Target, an RNA polymerase sigma subunit from Actinomycetes: MQRIVTLANAERAKAGCSPLRVNSRVQAAAQAHADDMAARNYYDHTSPDGSSAGDRMKRAGYRPGAWGENIHKSPKDPDTAMRDWMKSPGHRANILNCGYKDFGVGVNLSGNGPWWVQNFATKL

Starting binder, an antibody Fv: VH: QVQLVQSGAEVKKPGASVKVSCKASGYDINMGRLHWVRQAPGQGLEWMGYIFPRFGKAKYNEKFRGKATMTSDTSASTAYMELSSLRSDDTAVYYCARPSPSSLGLFYWGQGTTVTVSS VL: DIVMTQSPSTLSASVGDRVTITCKASQDILILFAWYQQKPGKAPKLLISDASVLQSGVPSRFSGSGSGTEFTLTISSLQPDDFATYFCQQYLSVPYTFGQGTKLEIK

Here is the predicted structure of the unmutated complex.
């Protein structure tokens, strides 16, 4: 979601970090996780098969050296999702980690959600 | 908000079994994994496995396969770990724990359940 | 299994000291790594996740660094409340193994 990218990079600029660059493979991994959480109705960084965000990025063709993930459920719009993440110290720390370079956003608007995923990474 | 409250201390004889409970509040236990960690007296922490209640799936540290059985009762918001064929070296504190939504680190911990196995 | 080896096993230090604890993984675990603090009779407390992410309620004098196979916990200015045992853990692959622990004692 472009709004999430814009808001995340605004927060990074305030903190002195370089902007994250959207990577299509990291994006595909983030979207797949949002879709899977929605379809199977779970809320976990680890997929039911045991896959991590890093494993999902590898499956999408990206080789992460470092990675992070924020997930959120229920906000109806990207501004609310970002505000909630920035209020949470752990989620905020992922967004403000200046070492991450690549980014992807997954959004699923199903009625049991919405579901929001941010994937952060640096290439191996 | 999120709390994990475990059952009380147990004293058992060798050969018996024990079932430790972990009652969750402040979240839906079907939404993610709940882990079990043990700590023998004066020893370090040892990851035992997890249960994912929605899918009825448990994953065990191979060291505890056949010793531990992890189950859940979602209507009671409670996870269980049963230890069978108890031996004195099963004496330990057993914790349930789970991550927060921001990472895989174990952020929420139960208070621990002391299981003592003595003849 | 991935073996996590902490050093030192015991560390004596005074209030105000800068202390460093290290943890080595037997294989590359990227940043899928946490530090915990444990006081006698209490459950462990998560301090740092993903090698460097400070958790809610943890004082800023704690920091973590590292990636791959070598990780460091630093306490910049030791306080009385920091005397405890510290554990590292990897969560790249099951079993999610812990280090053996480092006991931080008052000198």
């Amino acid at each position: 979601m472009q709004r999430i990218v814009t808001l995340a990079n605004a927060e990074r600029a305030k903190a002195g970090c370089s902007p994250l660059r959207v990577n299509s493979r990291v994006q595909a991994a983030a979207q797949a996780h949002a879709d899977d959480m929605a379809a199977r109705n779970y809320y976990d960084h680890t997929s039911p098969d045991g896959s991590s965000a890093g494993d999902r990025m590898k499956r999408a063709g990206y080789r992460p050296g470092a990675w992070g993930e924020n997930i959120h459920k229920s906000p109806k719009d990207p501004d609310t999702a970002m505000r909630d993440w920035m209020k949470s110290p752990g989620h905020r720390a992922n967004i403000l980690n200046c070492g991450y370079k690549d980014f992807g956003v997954g959004v699923n608007l199903s009625g049991n959600g919405p579901w929001w995923v941010q994937n952060f990474a640096t290439k191996l | 908000q999120v709390q994990l409250v475990q059952s009380g201390a147990e004293v058992k004889k060798p050969g018996a079994s024990v079932k430790v409970s972990c009652k969750a509040s402040g979240y839906d236990i079907n939404m993610g994994r709940l882990h079990w960690v043990r700590q023998a007296p004066g020893q370090g922490l040892e990851w035992m496995g997890y249960i994912f209640p929605r899918f009825g799936k448990a994953k065990y540290n191979e060291k505890f396969r056949g010793k531990a059985t992890m189950t859940s009762d979602t209507s009671a918001s409670t996870a269980y770990m049963e230890l069978s064929s108890l031996r004195s070296d099963d004496t330990a504190v057993y914790y349930c724990a789970r991550p927060s939504p921001s990472s895989l680190g174990l952020f929420y911990w139960g208070q621990g359940t002391t299981v003592t196995v003595s003849s | 299994d991935i073996v996590m080896t902490q050093s030192p096993s015991t560390l004596s230090a005074s209030v105000g000291d800068r202390v460093t604890i290290t943890c080595k993984a037997s294989q590359d675990i990227l940043i899928l790594f946490a530090w915990y603090q444990q006081k006698p009779g209490k459950a462990p407390k998560l301090l740092i996740s993903d090698a460097s992410v400070l958790q809610s309620g943890v004082p800023s004098r704690f920091s973590g660094s590292g990636s791959g196979t070598e990780f460091t916990l630093t306490i910049s200015s030791l306080q009385p409340d920091d005397f405890a045992t510290y554990f590292c853990q990897q969560y790249l692959s099951v079993p999610y193994t812990f280090g053996q622990g480092t006991k931080l004692e008052i000198k």

The site centered on a target loop running from N41 to P48, which presented the aromatic rings of Y42 and Y43 and the acidic D44 to the heavy chain. Heavy CDR-H3 and light CDR-L2 reached a helical stretch of the target beginning at P89, and light CDR-L1 met target W67 on a strand.

Binder residues are marked heavy or light, with sequential numbering along each chain rather than an antibody scheme. All structures and binding outcomes here were computed, and none was checked by experiment. Each mutant was made from the baseline, meaning the best design so far, and compared with it.

## Heavy S102→L

Heavy S102, in CDR-H3, lay against target G90 and H91, and its backbone hydrogen-bonded to target N94. There was reason to expect that S102→L weakened binding. The mutant could not be placed reliably on the target, perhaps because leucine was too bulky and nonpolar to sit so near the helix. The starting design remained the baseline.

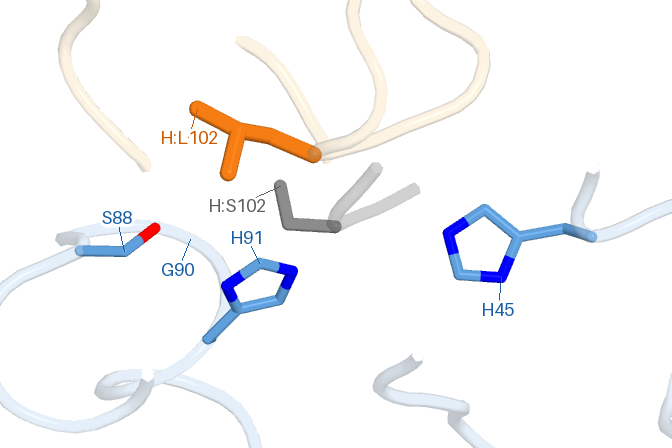
Heavy S102→L, with the old side chain in gray, the new one in orange, and target H45, S88, G90 and H91 in blue. In every panel, a dashed line is a polar contact in that particular model; the description keeps to bonds found in a majority of the models.

## Heavy R54→H

Heavy R54, in CDR-H2, rested on target N41 and hydrogen-bonded to its backbone. The predicted effect of R54→H was much weaker binding, and the edit was dropped. No dependable pose emerged. Histidine is shorter than arginine and mostly uncharged, so it may have failed to reach that backbone.

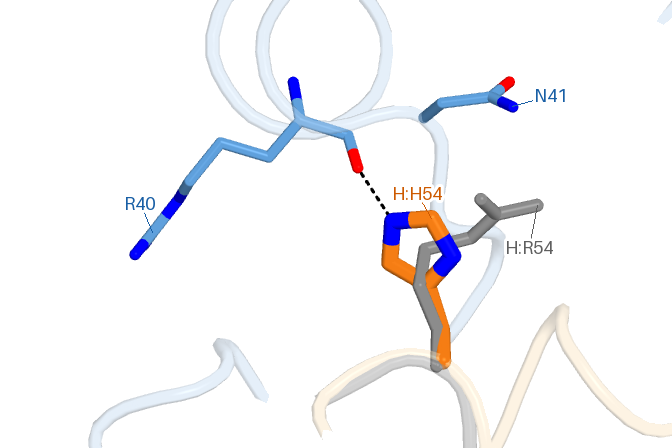
Heavy R54→H beside target R40 and N41.

## Heavy S103→H

Heavy S103, in CDR-H3, hydrogen-bonded through its backbone to target H45. For S103→H, predicted binding was lower, so serine stayed. The mutant's placement was uncertain. Histidine could in principle make the same backbone bond, but its ring may have crowded the loop out of position.

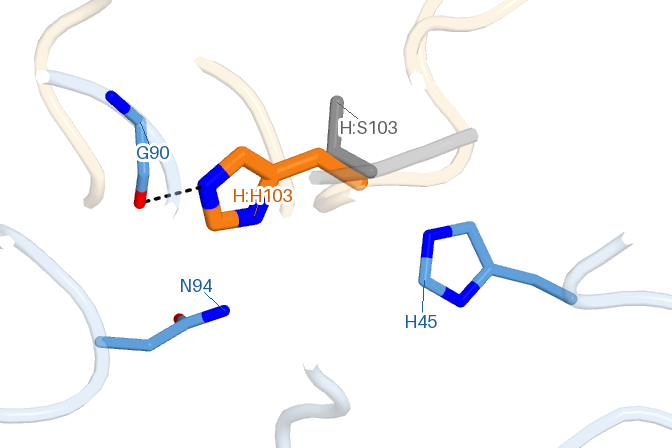
Heavy S103→H with target H45, G90 and N94.

## Heavy M31→L

Heavy M31, in CDR-H1, nestled among target Y42, Y43, K73 and W115 and shared a backbone-to-backbone hydrogen bond with Y43. The computed effect of M31→L on binding was unfavorable, and methionine was kept. The new contacts could not be assigned. A flexible, unbranched side chain probably fitted between these aromatic rings better than forked leucine.

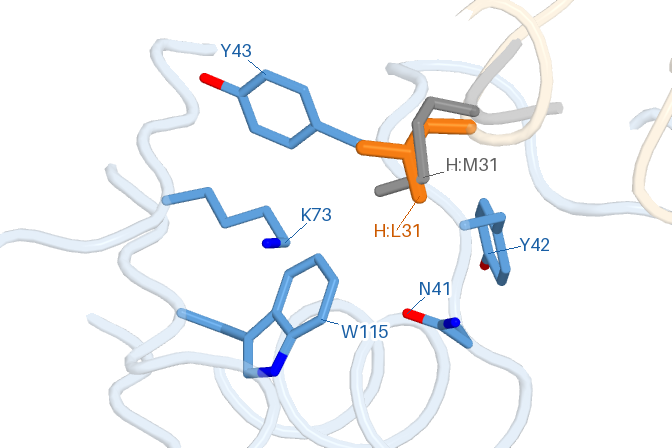
Heavy M31→L among target N41, Y42, Y43, K73 and W115.

## Heavy F52→M

The ring of heavy F52, in CDR-H2, sat against target Y42. F52→M was expected to make binding much weaker and was set aside. The mutant had no trustworthy pose. Methionine is also hydrophobic, so the loss suggested that the flat, rigid shape of the ring mattered.

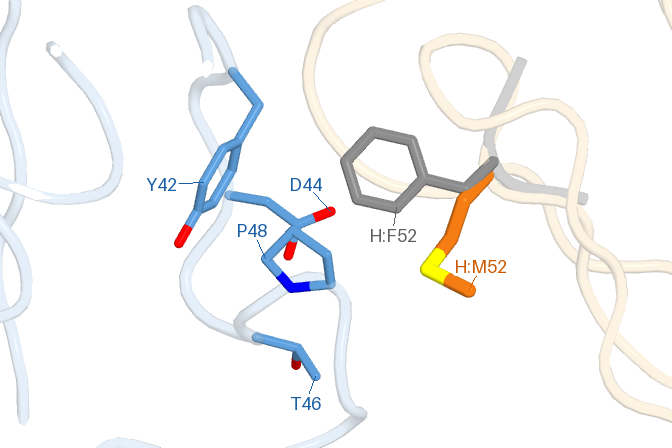
Heavy F52→M laid onto the baseline pose, with target Y42, D44, T46 and P48.

## Heavy F52→G

This edit removed the heavy F52 side chain that met target Y42. Its predicted effect was far weaker binding, and the baseline was unchanged. The complex could not be modelled with confidence. Glycine presumably left a gap beside the tyrosine and may also have loosened CDR-H2.

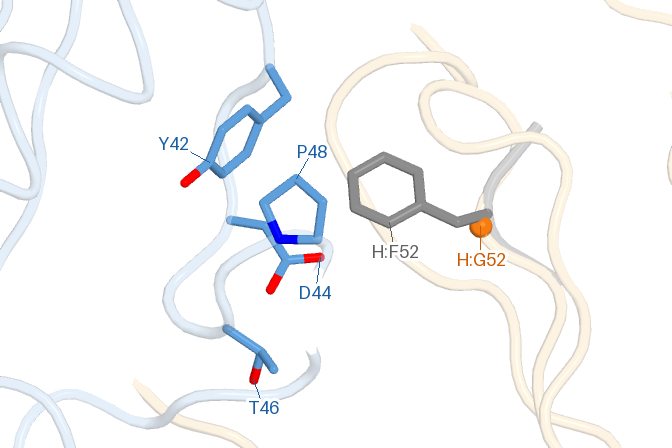
Heavy F52→G overlaid on the baseline pose, near target Y42, D44, T46 and P48.

## Heavy F52→W

Here a larger aromatic group replaced the heavy F52 ring next to target Y42. For F52→W, predicted binding was lower, though the drop was smaller than with methionine or glycine. Its pose was also unresolved. Taken together, the variants suggested a space suited to a ring of phenylalanine's size, and phenylalanine was retained.

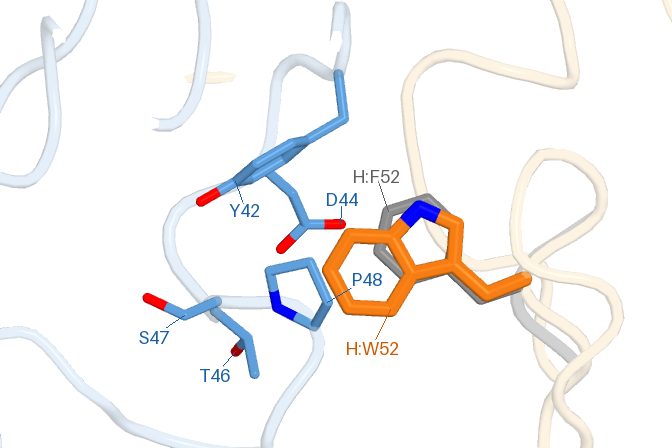
Heavy F52→W with target Y42, D44, T46, S47 and P48.

## Heavy G32→D

Heavy G32, in CDR-H1, only grazed target Y43 and D44. The predicted effect of G32→D on binding was strongly unfavorable, so glycine stayed. No reliable arrangement was found for the mutant. Aspartate may have been repelled by target D44, or there may have been no room for a side chain.

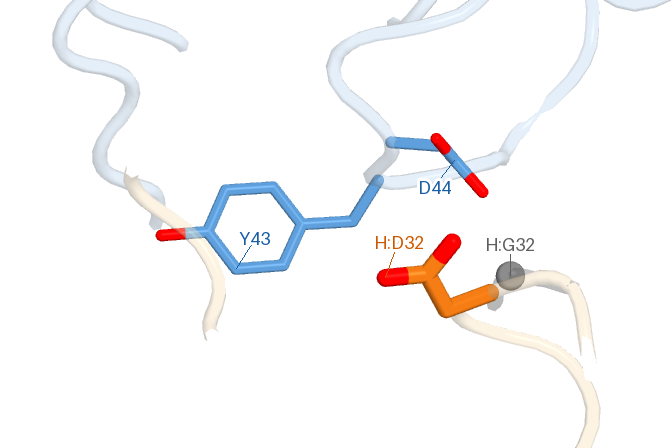
Heavy G32→D laid onto the baseline pose, beside target Y43 and D44.

## Heavy L104→N

Heavy L104, in CDR-H3, made glancing contact with target H45 and T46. There was reason to expect that L104→N made binding much stronger, and this mutant became the baseline.

The asparagine itself only brushed target H45, but contacts changed elsewhere. Heavy R33 settled against target D44 and hydrogen-bonded to T46, giving up its bonds to the backbone of target T46 and S47. Heavy F52 also reached target D44, while heavy P101 lost its backbone bond to target H45. A polar residue may have suited this polar edge better than leucine and let the heavy chain seat more closely around target D44.

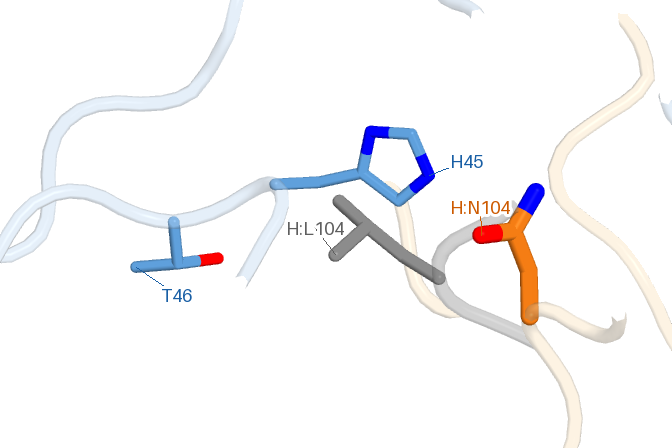
Heavy L104→N next to target H45 and T46.

## Heavy N104→P

Proline replaced the new heavy N104, which lightly touched target H45. The computed effect was much weaker binding, so asparagine was carried forward.

Proline kept that light touch, but the pose shifted. Heavy R33 traded its hydrogen bond with target T46 for the earlier bonds to the T46 and S47 backbone, and neither it nor heavy F52 still packed against target D44. Heavy M31 gained contact with target N41. Proline's constrained backbone probably reshaped CDR-H3 and undid the closer seating.

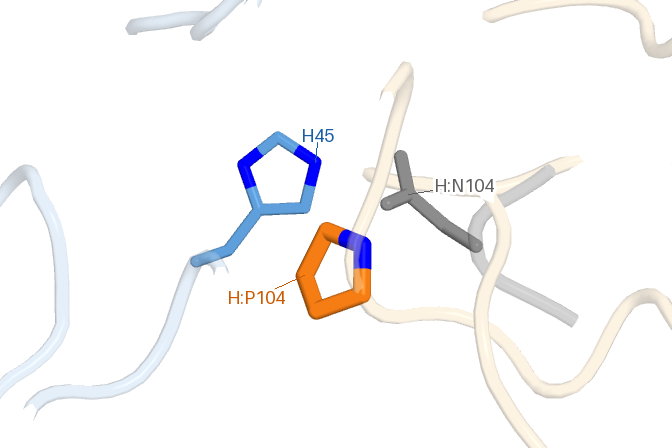
Heavy N104→P beside target H45.

## Heavy F55→L

Heavy F55, in CDR-H2, spanned target R40, Y42 and P48. For F55→L, computed binding was far lower, and the edit was discarded. The mutant's position on the target was unclear. Arginine, tyrosine and proline all pair well with an aromatic face, which leucine probably could not stand in for.

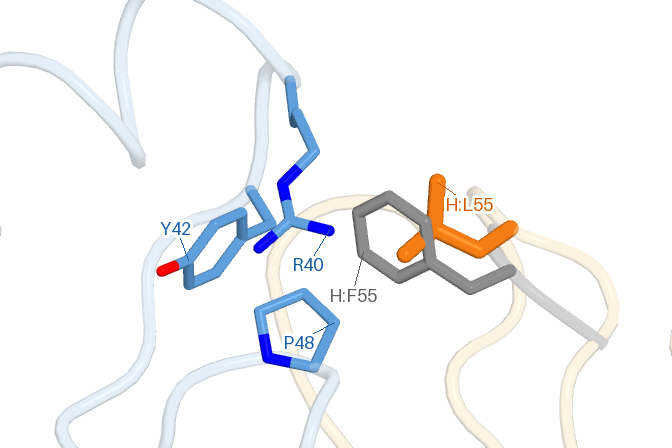
Heavy F55→L with target R40, Y42 and P48.

## Heavy R33→N

Heavy R33, in CDR-H1, formed a salt bridge with target D44, hydrogen-bonded to T46 and lay along both, while its backbone also bonded to D44. The predicted effect of R33→N on binding was strongly unfavorable, and arginine stayed.

Asparagine kept only the backbone bond. Light L30 came away from target A66 and W67, and light V53 from target P89. Heavy P101 regained its bond to target H45, and heavy S102 its packing against target G90 and H91. These gains apparently could not offset the loss of arginine's charge and reach.

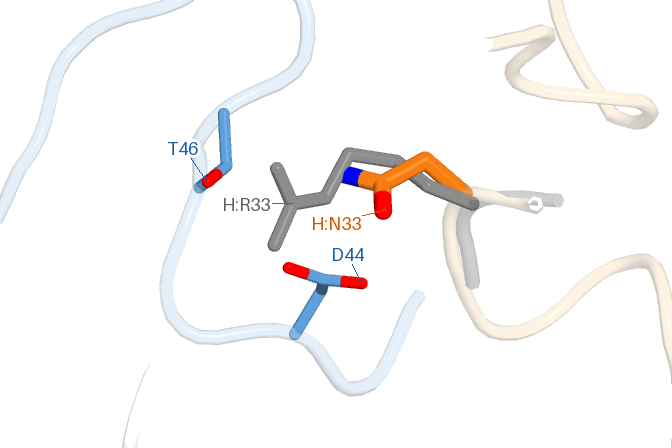
Heavy R33→N facing target D44 and T46.

## Heavy S102→D

In the baseline carrying heavy N104, heavy S102 only skimmed target S88 and H91. S102→D was expected to make binding much stronger, and the edit joined the baseline.

Aspartate added just a faint contact with target G90, so the contacts did not explain the gain. One possibility was electrostatic, since a carboxylate is well suited to the partial positive charge at the start of a helix and to a nearby histidine. Leucine, tried on the starting design, offered no such charge.

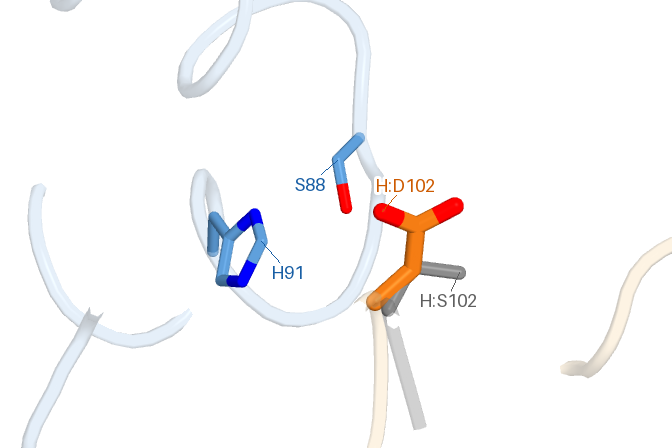
Heavy S102→D near target S88 and H91.

## Light L32→T

Light L32, in CDR-L1, leaned on target W67. The predicted effect of L32→T was weaker binding, and the baseline held. Threonine made no consistent contact with the target, probably because it was too short to reach the tryptophan.

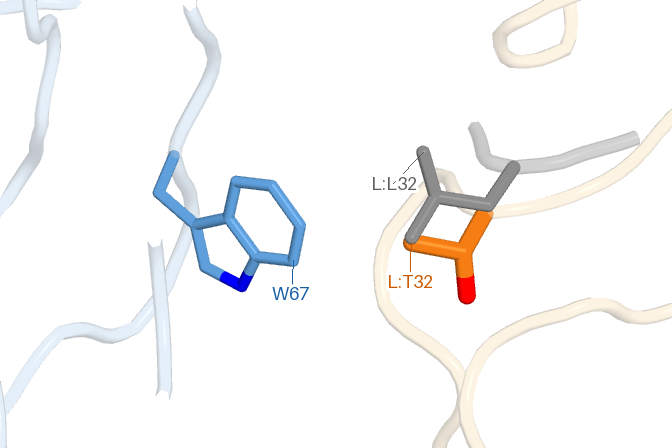
Light L32→T beside target W67.

## Light L32→V

This edit put a smaller hydrophobic residue where light L32 met target W67. For L32→V, predicted binding was lower, and the edit was not kept. Valine likewise had no lasting contact with the target. As it resembles threonine in shape but is nonpolar, their shared shortcoming seemed to be length or branching close to the backbone.

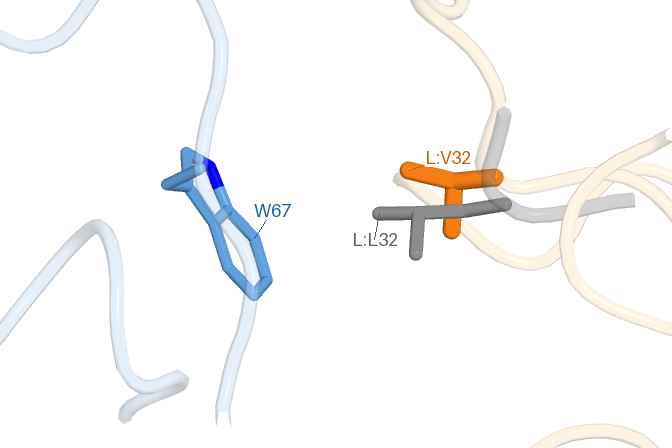
Light L32→V with target W67.

## Light L32→K

A longer, positively charged side chain replaced light L32 against target W67. The computed effect of L32→K on binding was favorable, and the mutant became the baseline. Lysine preserved the packing against target W67 and added a hydrogen bond to its backbone. Its hydrocarbon stem likely did leucine's job while its amine reached the carbonyl.

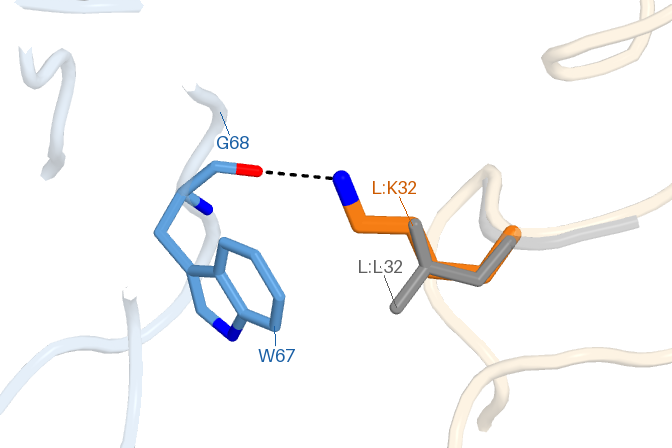
Light L32→K alongside target W67 and G68.

## The resulting design

The best design overall combined heavy S102→D/L104→N with light L32→K. It was predicted to bind far better than the start, and its interface was modelled with confidence.

Final sequence: VH: QVQLVQSGAEVKKPGASVKVSCKASGYDINMGRLHWVRQAPGQGLEWMGYIFPRFGKAKYNEKFRGKATMTSDTSASTAYMELSSLRSDDTAVYYCARPSPDSNGLFYWGQGTTVTVSS VL: DIVMTQSPSTLSASVGDRVTITCKASQDILIKFAWYQQKPGKAPKLLISDASVLQSGVPSRFSGSGSGTEFTLTISSLQPDDFATYFCQQYLSVPYTFGQGTKLEIK

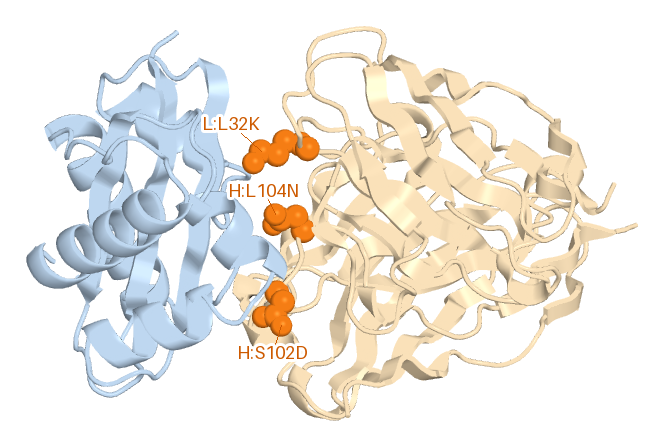
The whole final complex, with the target in pale blue, the binder in pale orange, and heavy S102→D/L104→N and light L32→K as orange spheres.

## What the target wanted

The predictions favored a heavy chain that gripped the target from R40 to P48. This called for flexible methionine at heavy 31 against target Y42 and Y43, arginine at heavy 33 to pair with target D44, and arginine at heavy 54 to reach the backbone of target N41. Phenylalanines at heavy 52 and 55 supplied rings against target Y42 and P48.

In CDR-H3, the predictions preferred compact polar residues despite their sparse contacts: aspartate at heavy 102, serine at 103 and asparagine at 104. At light 32 they favored a side chain long enough to lie on target W67 and donate a hydrogen bond to its backbone. Light L30 and V53 added packing near target W67 and P89, respectively, but were never varied.

The predictions argued against replacing the heavy phenylalanines, shortening either arginine or putting leucine at heavy 31. They also disfavored aspartate at heavy 32, bulky residues at heavy 102 and 103, leucine or proline at heavy 104, and short branched side chains at light 32.